# A nanobody against a Rap1a immunity protein domain

The surface covered by the nanobody was largely helical, a hydrophobic patch bordered by lysines and a short loop. It belonged to a Rap1a immunity protein domain-containing protein from Gammaproteobacteria. All structures and effects on binding described here came from computational prediction, not from experiment.

Target sequence: MKYFMLLATLLASFGAQALSKQNTQEFYEQMSKHSLCAAAATYTNNDSASNEITNYMYEKLDFYANGEYLSNTKRGFMVGYSVGMSQAVFGQLYKQQGEPKGIAIKDFAKMAWGKMCTNLEL

Starting nanobody: QVQLVESGGGLAKPGGSLRLSCVATGTIDNVLSMGWYRQAPGKDRELVAEIILGLFTSYADSVKGRFTISRDDAKNAVYLQMSDLKSEDTAVYYCNIELIRKRGSRVYRNSYWGQGTRVTVSS

Predicted complex (target, then binder):
């Protein structure tokens, strides 16, 4: 009985950790396009679009909770992590592809927006 | 300026596999997207799969889990691995590349298309 209860506790703990990591990873992967579009909107001075996109991301958090209650701290972390990562990714894409050709970051952001953001689910 | 050559189309049975290849020649820089579209007889051209900014892959719902897009930057190539083929996948498949161009102070995008490669899925 002791060995079975200890083993079940360990297995449940590993399962909960795996689900929590999967939820965070799934949210980031599914929302990375949305958060990159928010970054592009910011670089084109379109705060209304940026806010609309991040509000959509907050609305979608529960689809990635996988039965877990999401505290306000966790919700803020999941969205903030996605936005921060996408801002960093956008900066790197710009440094690699736009900046060497003398393309302004605003114009680069307009091209990215036109390609991936005009049909974005909101 | 940019020429796209598709290959790998042909006849397949339901449940079969094909791999489409698209090789780009010319001035290939500042790639905004690379992708595959298809057009079945009597239907509009539709997106199948694309890679945006070398980072995001996007798939039509009808092909998710069955098709995989990939690229080889050294060869300026994009591929579409098609698995579990169905009769509704029958179409002409077109390679598309979009580039960001600058002319003076103007920044714009150019879209380039291949001539298409036919895929037929029938029993």
């Amino acid at each position: 009985m002791k060995y079975f209860m200890l083993l079940a506790t360990l297995l449940a703990s590993f399962g909960a950790q795996a689900l929590s990591k999967q939820n965070t990873q799934e949210f980031y992967e599914q929302m990375s396009k949305h958060s990159l579009c928010a970054a592009a909107a910011t670089y084109t001075n379109n705060d209304s679009a940026s806010n609309e996109i991040t509000n959509y991301m907050y609305e979608k958090l529960d689809f990635y909770a996988n039965g877990e209650y999401l505290s306000n701290t966790k919700r803020g972390f999941m969205v903030g992590y996605s936005v921060g990562m996408s801002q960093a990714v956008f900066g790197q894409l710009y440094k690699q592809q736009g900046e060497p050709k003398g393309i302004a970051i605003k114009d680069f952001a307009k091209m990215a927006w036109g390609k991936m953001c005009t049909n974005l689910e909101l | 300026q940019v020429q796209l050559v598709e290959s790998g189309g042909g006849l397949a049975k339901p449940g079969g596999s094909l791999r489409l290849s698209c090789v780009a020649t010319g001035t290939i820089d500042n790639v905004l997207s690379m992708g595959w579209y298809r057009q079945a007889p009597g239907k509009d051209r539709e997106l199948v799969a694309e890679i945006i900014l070398g980072l995001f892959t996007s798939y039509a719902d009808s092909v998710k889990g069955r098709f995989t897009i990939s690229r080889d930057d050294a060869k300026n190539a994009v591929y579409l691995q098609m698995s579990d083929l169905k009769s509704e996948d029958t179409a002409v498949y077109y390679c598309n590349i979009e580039l960001i161009r600058k002319r003076g102070s103007r920044v714009y995008r150019n879209s380039y298309w291949g001539q298409g490669t036919r895929v037929t899925v029938s029993s």

Residues are numbered sequentially along each chain, not by an antibody scheme. The target's patch comprised Leu36, Leu93, Ile103, Phe108, Met111 and Met116, covered mainly by the binder's CDR2 and CDR3. At its edges, target Lys115 paired with binder Glu50 and Glu98, and target Lys101 with binder Asp29. Each variant carried two substitutions and was compared with the incumbent, the best design up to that point.

## Leucines in place of Ile52 and Ile100

Following these substitutions, the binder was predicted to bind far more weakly. Its Ile52 (CDR2) had rested on target Met116, and its Ile100 (CDR3) on target Phe108 and Met111. No reliable pose emerged. Leucine keeps isoleucine's size but moves the branch, so shape may have mattered at one site or both.

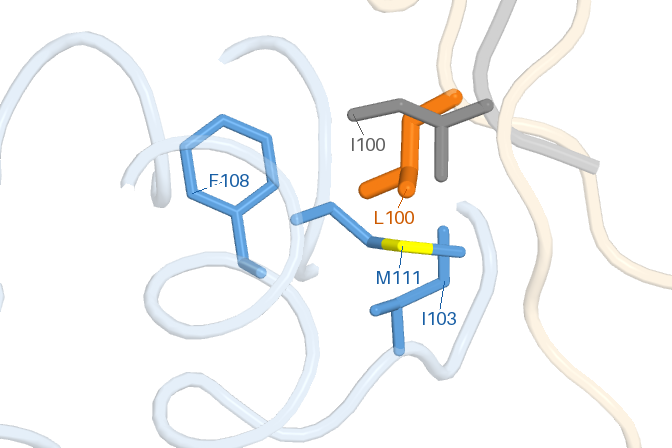
Leucine in place of binder Ile100 near target Ile103, Phe108 and Met111, with the old side chain gray, the new one orange and target residues blue. Dashes in these pictures mark polar contacts in a single prediction; the text goes by what most predictions agree on, which may be fewer bonds.

## Proline in place of Leu32, glutamine in place of Ser33

With this CDR1 pair, the modelled binder held the target far less firmly and had no dependable pose. Its Leu32 had lain against target Met111 and Lys115, and its Ser33 had hydrogen-bonded to that lysine. Proline may have distorted the loop, or glutamine crowded it.

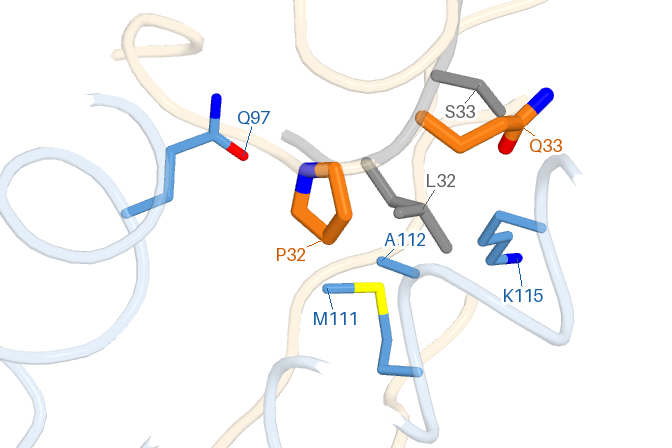
Proline and glutamine in place of binder Leu32 and Ser33, near target Met111 and Lys115.

## Threonine in place of Asp29, aspartate in place of Asn96

This variant was expected to bind about as tightly as the incumbent, which was retained. Binder residue 29 traded its salt bridge with target Lys101 for simple packing, while residue 96 made no lasting contact in either form. The bridge therefore seemed dispensable.

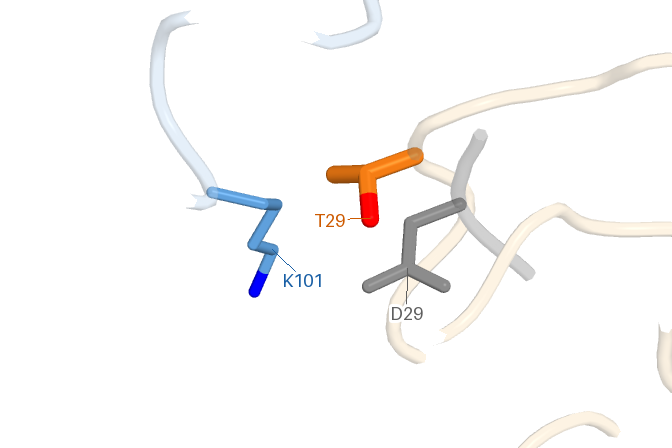
Threonine in place of binder Asp29, beside target Lys101.

## Histidine in place of Asn30, phenylalanine in place of Arg109

Once the binder acquired these rings, the predicted complex was far less stable. Its Asn30 had leaned on target Lys101 and its Arg109 on target Met111. Either rigid ring might have fitted poorly, but the model gave no trustworthy pose to inspect.

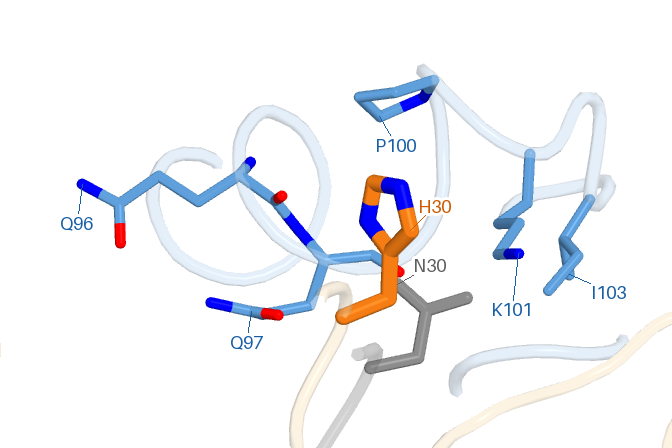
Histidine in place of binder Asn30, near target Gln97 and Lys101.

## Lysine in place of Leu32, leucine in place of Tyr108

Predicted binding was far weaker after these substitutions, and the pose was uncertain. Binder Tyr108 had only grazed target Met111. Lysine at binder position 32 would have put a positive charge beside target Lys115, a plausible source of repulsion.

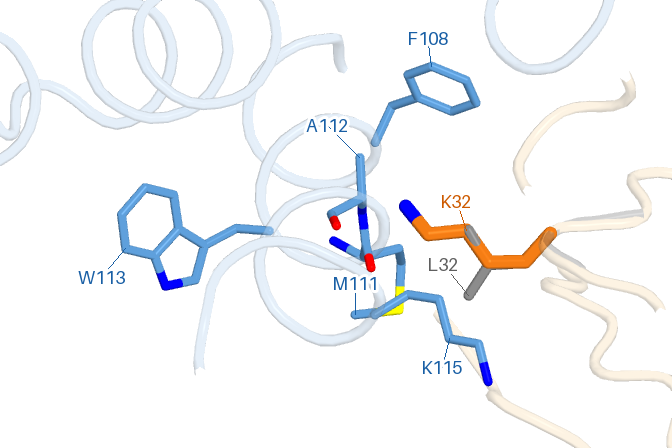
Lysine in place of binder Leu32, overlaid on the earlier pose near target Met111 and Lys115.

## Tyrosine in place of Ser58, arginine in place of Val107

With these larger residues, the binder's computed hold was far looser, with no settled pose. Its Ser58 had scarcely reached target Lys33, but its Val107 had nestled among target Ile103, Asp107 and Met111. Arginine was perhaps too long and polar for that site, despite the nearby acid.

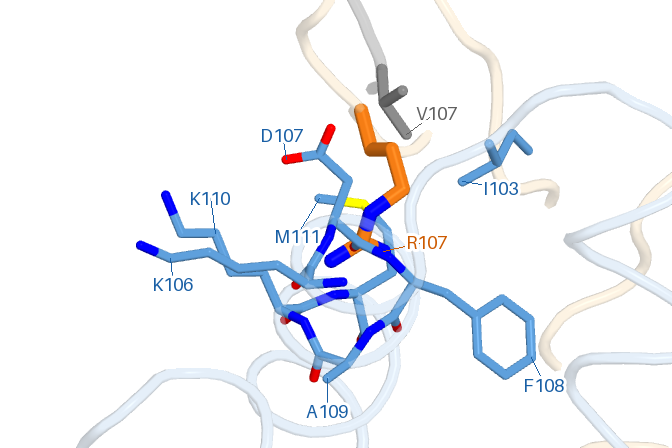
Arginine in place of binder Val107, overlaid on the earlier pose near target Ile103, Asp107 and Met111.

## Threonine in place of Ile52, isoleucine in place of Ser58

This variant was expected to bind less tightly. Binder Thr52 still met target Met116, though with less nonpolar surface to offer, and Ile58 remained peripheral. Binder Leu53 and Ile100 gained hydrophobic contacts, but the salt bridge to target Lys101 and some packing on target Ser32 and Lys115 disappeared.

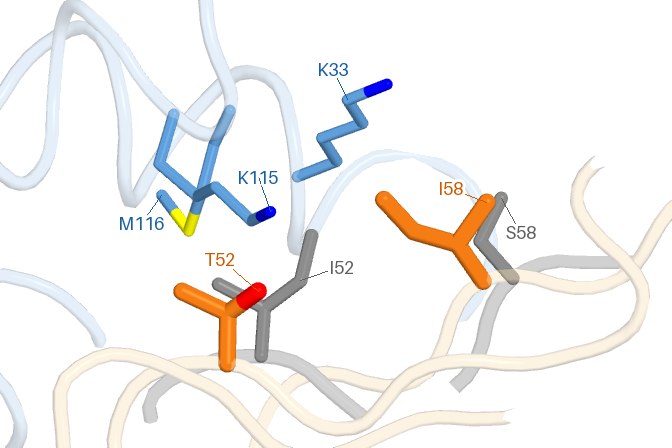
Threonine and isoleucine in place of binder Ile52 and Ser58, near target Lys33, Lys115 and Met116.

## Alanine in place of Arg109, glutamate in place of Asn110

Given these CDR3 substitutions, the modelled complex was more stable, and the variant became the incumbent. Binder Ala109 only brushed target Met111, where arginine had packed, and Glu110 made no persistent contact. Binder Leu53 newly reached target Ala112. The contacts explained little, although a less positive binder may have suited this lysine-rich surface.

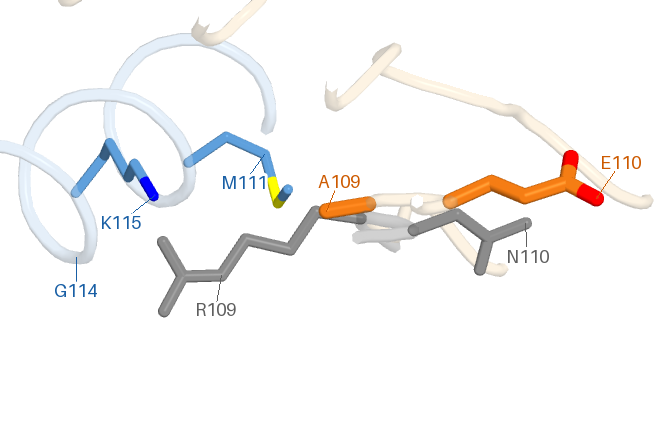
Alanine and glutamate in place of binder Arg109 and Asn110, near target Met111 and Lys115.

## Glutamate in place of Asp29, leucine in place of Ile100

Following these conservative substitutions, predicted binding weakened. Binder Glu29 kept the salt bridge to target Lys101, and Leu100 still covered target Phe108 and Met111. Binder Asn30 gained a backbone hydrogen bond to target Gln97, while Leu53 lost target Ala112. These small shifts gave no clear cause.

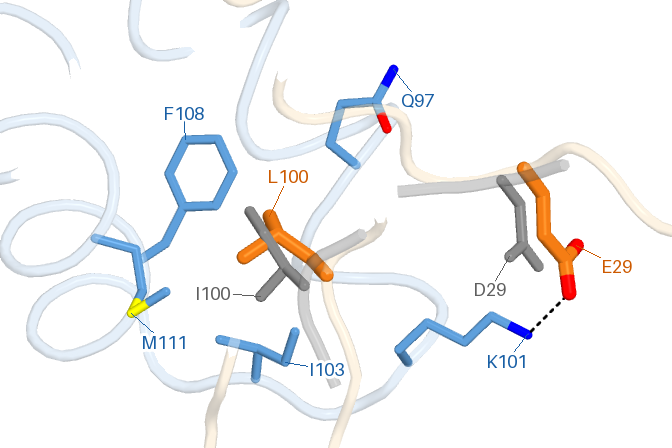
Glutamate and leucine in place of binder Asp29 and Ile100, near target Lys101, Phe108 and Met111.

## Leucine in place of Val31, glycine in place of Leu53

With this pair, the modelled binder held on far less firmly and lacked a credible pose. Its Val31 had made a backbone hydrogen bond to target Gln97, and its Leu53 had spanned target Leu93, Ala112 and Met116. Glycine probably left that hydrophobic surface unfilled.

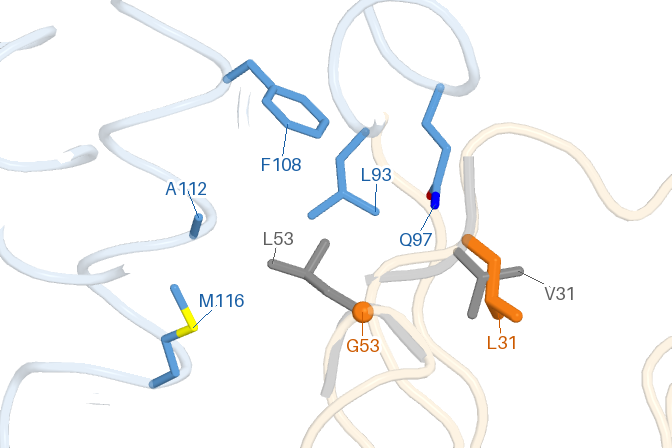
Leucine and glycine in place of binder Val31 and Leu53, overlaid on the earlier pose near target Leu93, Gln97 and Met116.

## Serine in place of Phe56, leucine in place of Val107

This variant was expected to bind far less tightly, and could not be placed with confidence. Binder Phe56 had covered target Ser32, Lys33, Leu36 and Met116, an area too broad for serine. Leucine may also have overfilled the site of binder Val107.

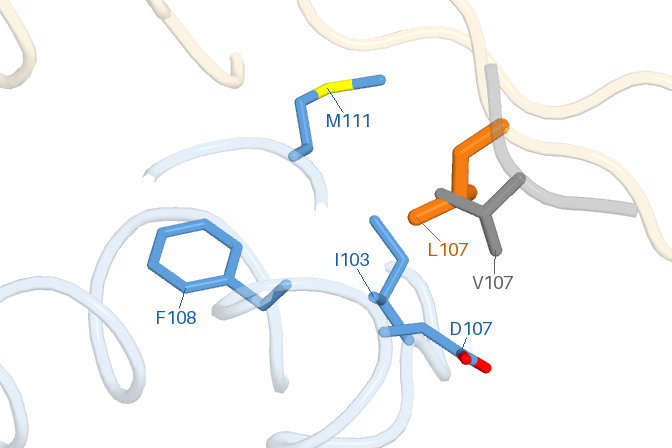
Leucine in place of binder Val107, near target Ile103, Asp107 and Met111.

## Valine in place of Leu55, tyrosine in place of Lys102

When the binder took on these substitutions, the computed complex was far less stable, its pose unresolved. Binder Leu55 had touched target Leu93, and binder Lys102 had lain along target Gly102 and Ile103. Valine preserved hydrophobic character, whereas a stiff tyrosine may have followed the target's loop poorly.

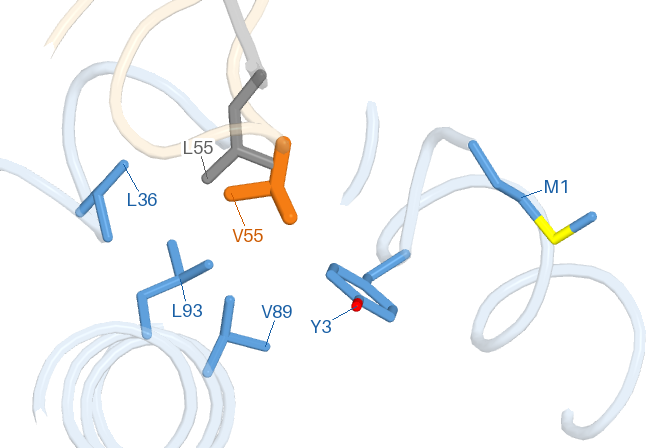
Valine in place of binder Leu55, near target Leu36, Val89 and Leu93.

## Glycine in place of Asn30, leucine in place of Ile100

Following these substitutions, the binder was predicted to bind more strongly and became the incumbent. Its Gly30 gave up packing on target Lys101 but hydrogen-bonded through the backbone to target Gln97, as asparagine had also reached that residue. Binder Leu100 added target Ile103 to its contacts, and Leu53 reached target Phe108. Leucine at position 100 had appeared in two weaker variants, so its effect seemed to depend on context; glycine's flexibility may have helped it settle.

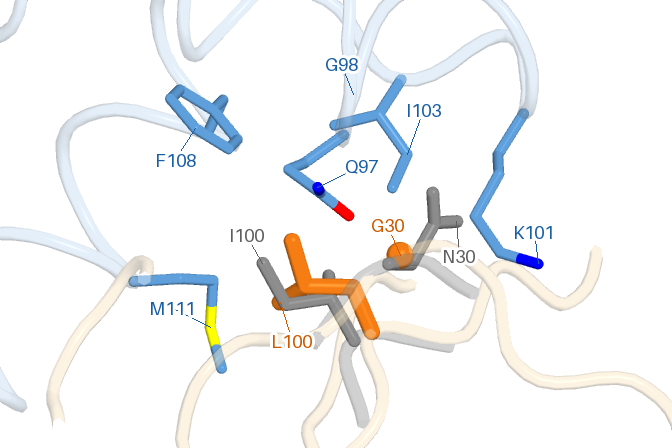
Glycine and leucine in place of binder Asn30 and Ile100, near target Gln97, Ile103 and Phe108.

## Proline in place of Ser33, serine in place of Leu55

With this pair, the predicted hold was far weaker. Binder Pro33 packed against target Lys115, but Ser55 lost target Leu93, and binder Glu50 lost its salt bridge. The backbone bonds to target Gln97 shifted from binder residues 30 and 31 to Asp29. New packing by binder Val31 apparently did not compensate.

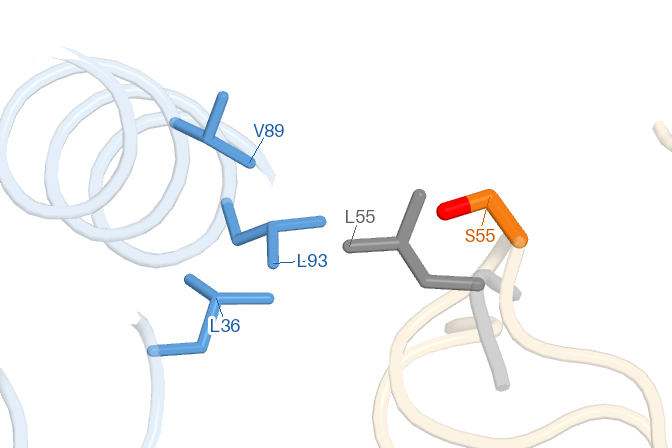
Serine in place of binder Leu55, near target Leu36, Val89 and Leu93.

## Threonine in place of Ile52, arginine in place of Leu53

This variant was expected to bind far less tightly, and no convincing pose was found. Binder Ile52 had packed against target Lys115 and Met116, and Leu53 against target Leu93, Phe108, Ala112 and Met116. Burying a charge among those nonpolar groups was probably costly.

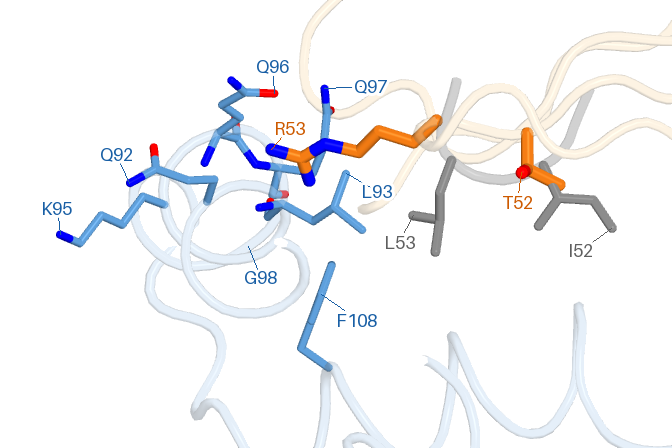
Threonine and arginine in place of binder Ile52 and Leu53, overlaid on the earlier pose near target Leu93, Gln97 and Phe108.

## Valine in place of Leu55, glutamine in place of Arg101

With these substitutions in the binder, the modelled complex was more stable, and the variant became the incumbent. Binder Val55 kept the contact with target Leu93. Binder Arg101 had sat close to target Lys101, so neutral glutamine plausibly relieved repulsion, and binder Leu100 gained a backbone hydrogen bond to that lysine. Valine's acceptability here cast suspicion on tyrosine in the earlier pairing.

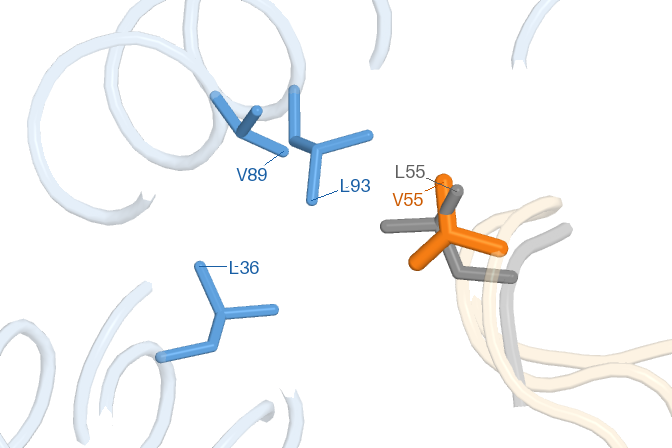
Valine in place of binder Leu55, beside target Leu36, Val89 and Leu93.

## Threonine in place of Ser33, isoleucine in place of Phe56

Predicted binding was about as strong as before, and the incumbent stayed. Binder Ile56 retained target Lys33 and Leu36 but lost Ser32 and Met116, and the salt bridges of binder Asp29 and Glu50 vanished. Packing of binder Thr33 on target Lys115 and a new backbone bond to target Lys101 may have offset these losses.

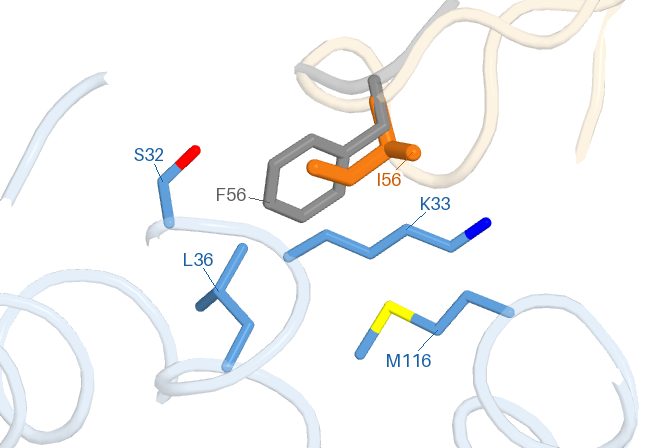
Isoleucine in place of binder Phe56, near target Ser32, Lys33, Leu36 and Met116.

## Threonine in place of Gly30, arginine in place of Ile52

With this pair, the modelled binder held the target far less firmly and had no reliable pose. Threonine may have restricted the binder backbone that bonded to target Gln97. Arginine would have replaced nonpolar packing on target Met116 with a positive charge beside target Lys115.

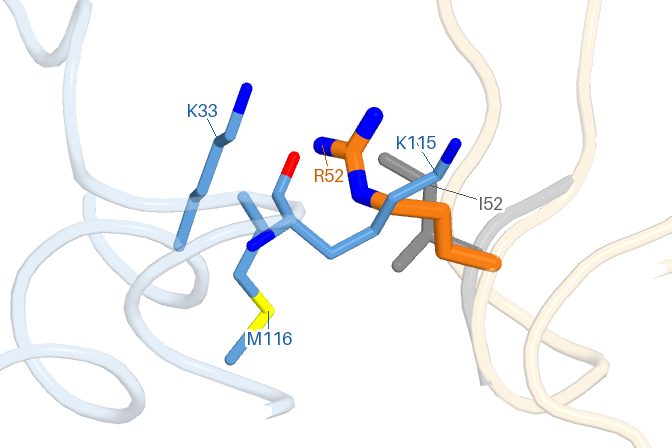
Arginine in place of binder Ile52, overlaid on the earlier pose near target Lys33, Lys115 and Met116.

## The resulting design and the target's preferences

The best design carried Gly30, Val55, Leu100, Gln101, Ala109 and Glu110. It was predicted to bind far better than the starting nanobody, with a confidently modelled interface.

Final nanobody: QVQLVESGGGLAKPGGSLRLSCVATGTIDGVLSMGWYRQAPGKDRELVAEIILGVFTSYADSVKGRFTISRDDAKNAVYLQMSDLKSEDTAVYYCNIELLQKRGSRVYAESYWGQGTRVTVSS

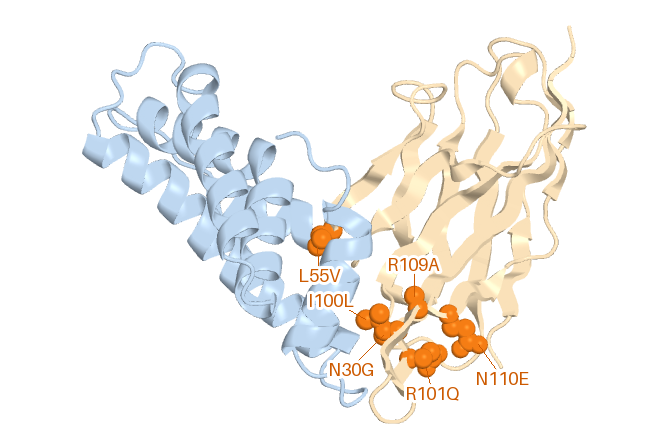
The whole final complex, with the target pale blue, the binder pale orange and side chains that differ from the start shown as orange spheres.

Because substitutions came in pairs, preferences at single positions remained inferences. The predictions favored a hydrophobic core: binder Ile52 and Leu53 over target Met116, Leu93 and Phe108, valine or leucine at binder position 55, and phenylalanine or isoleucine at 56 against target Leu36. Binder Leu100 and a compact Val107 covered target Ile103 and Met111.

Around that core, they favored a flexible Gly30 for backbone bonding to target Gln97, and binder Lys102 along the target's loop. Binder Leu32, Glu50 and Glu98 surrounded target Lys115, although the salt bridges of Glu50 and Asp29 could be lost without a net penalty. The predictions disfavored proline in CDR1, small polar or charged residues on the hydrophobic patch, and positive charge facing target Lys101 or Lys115.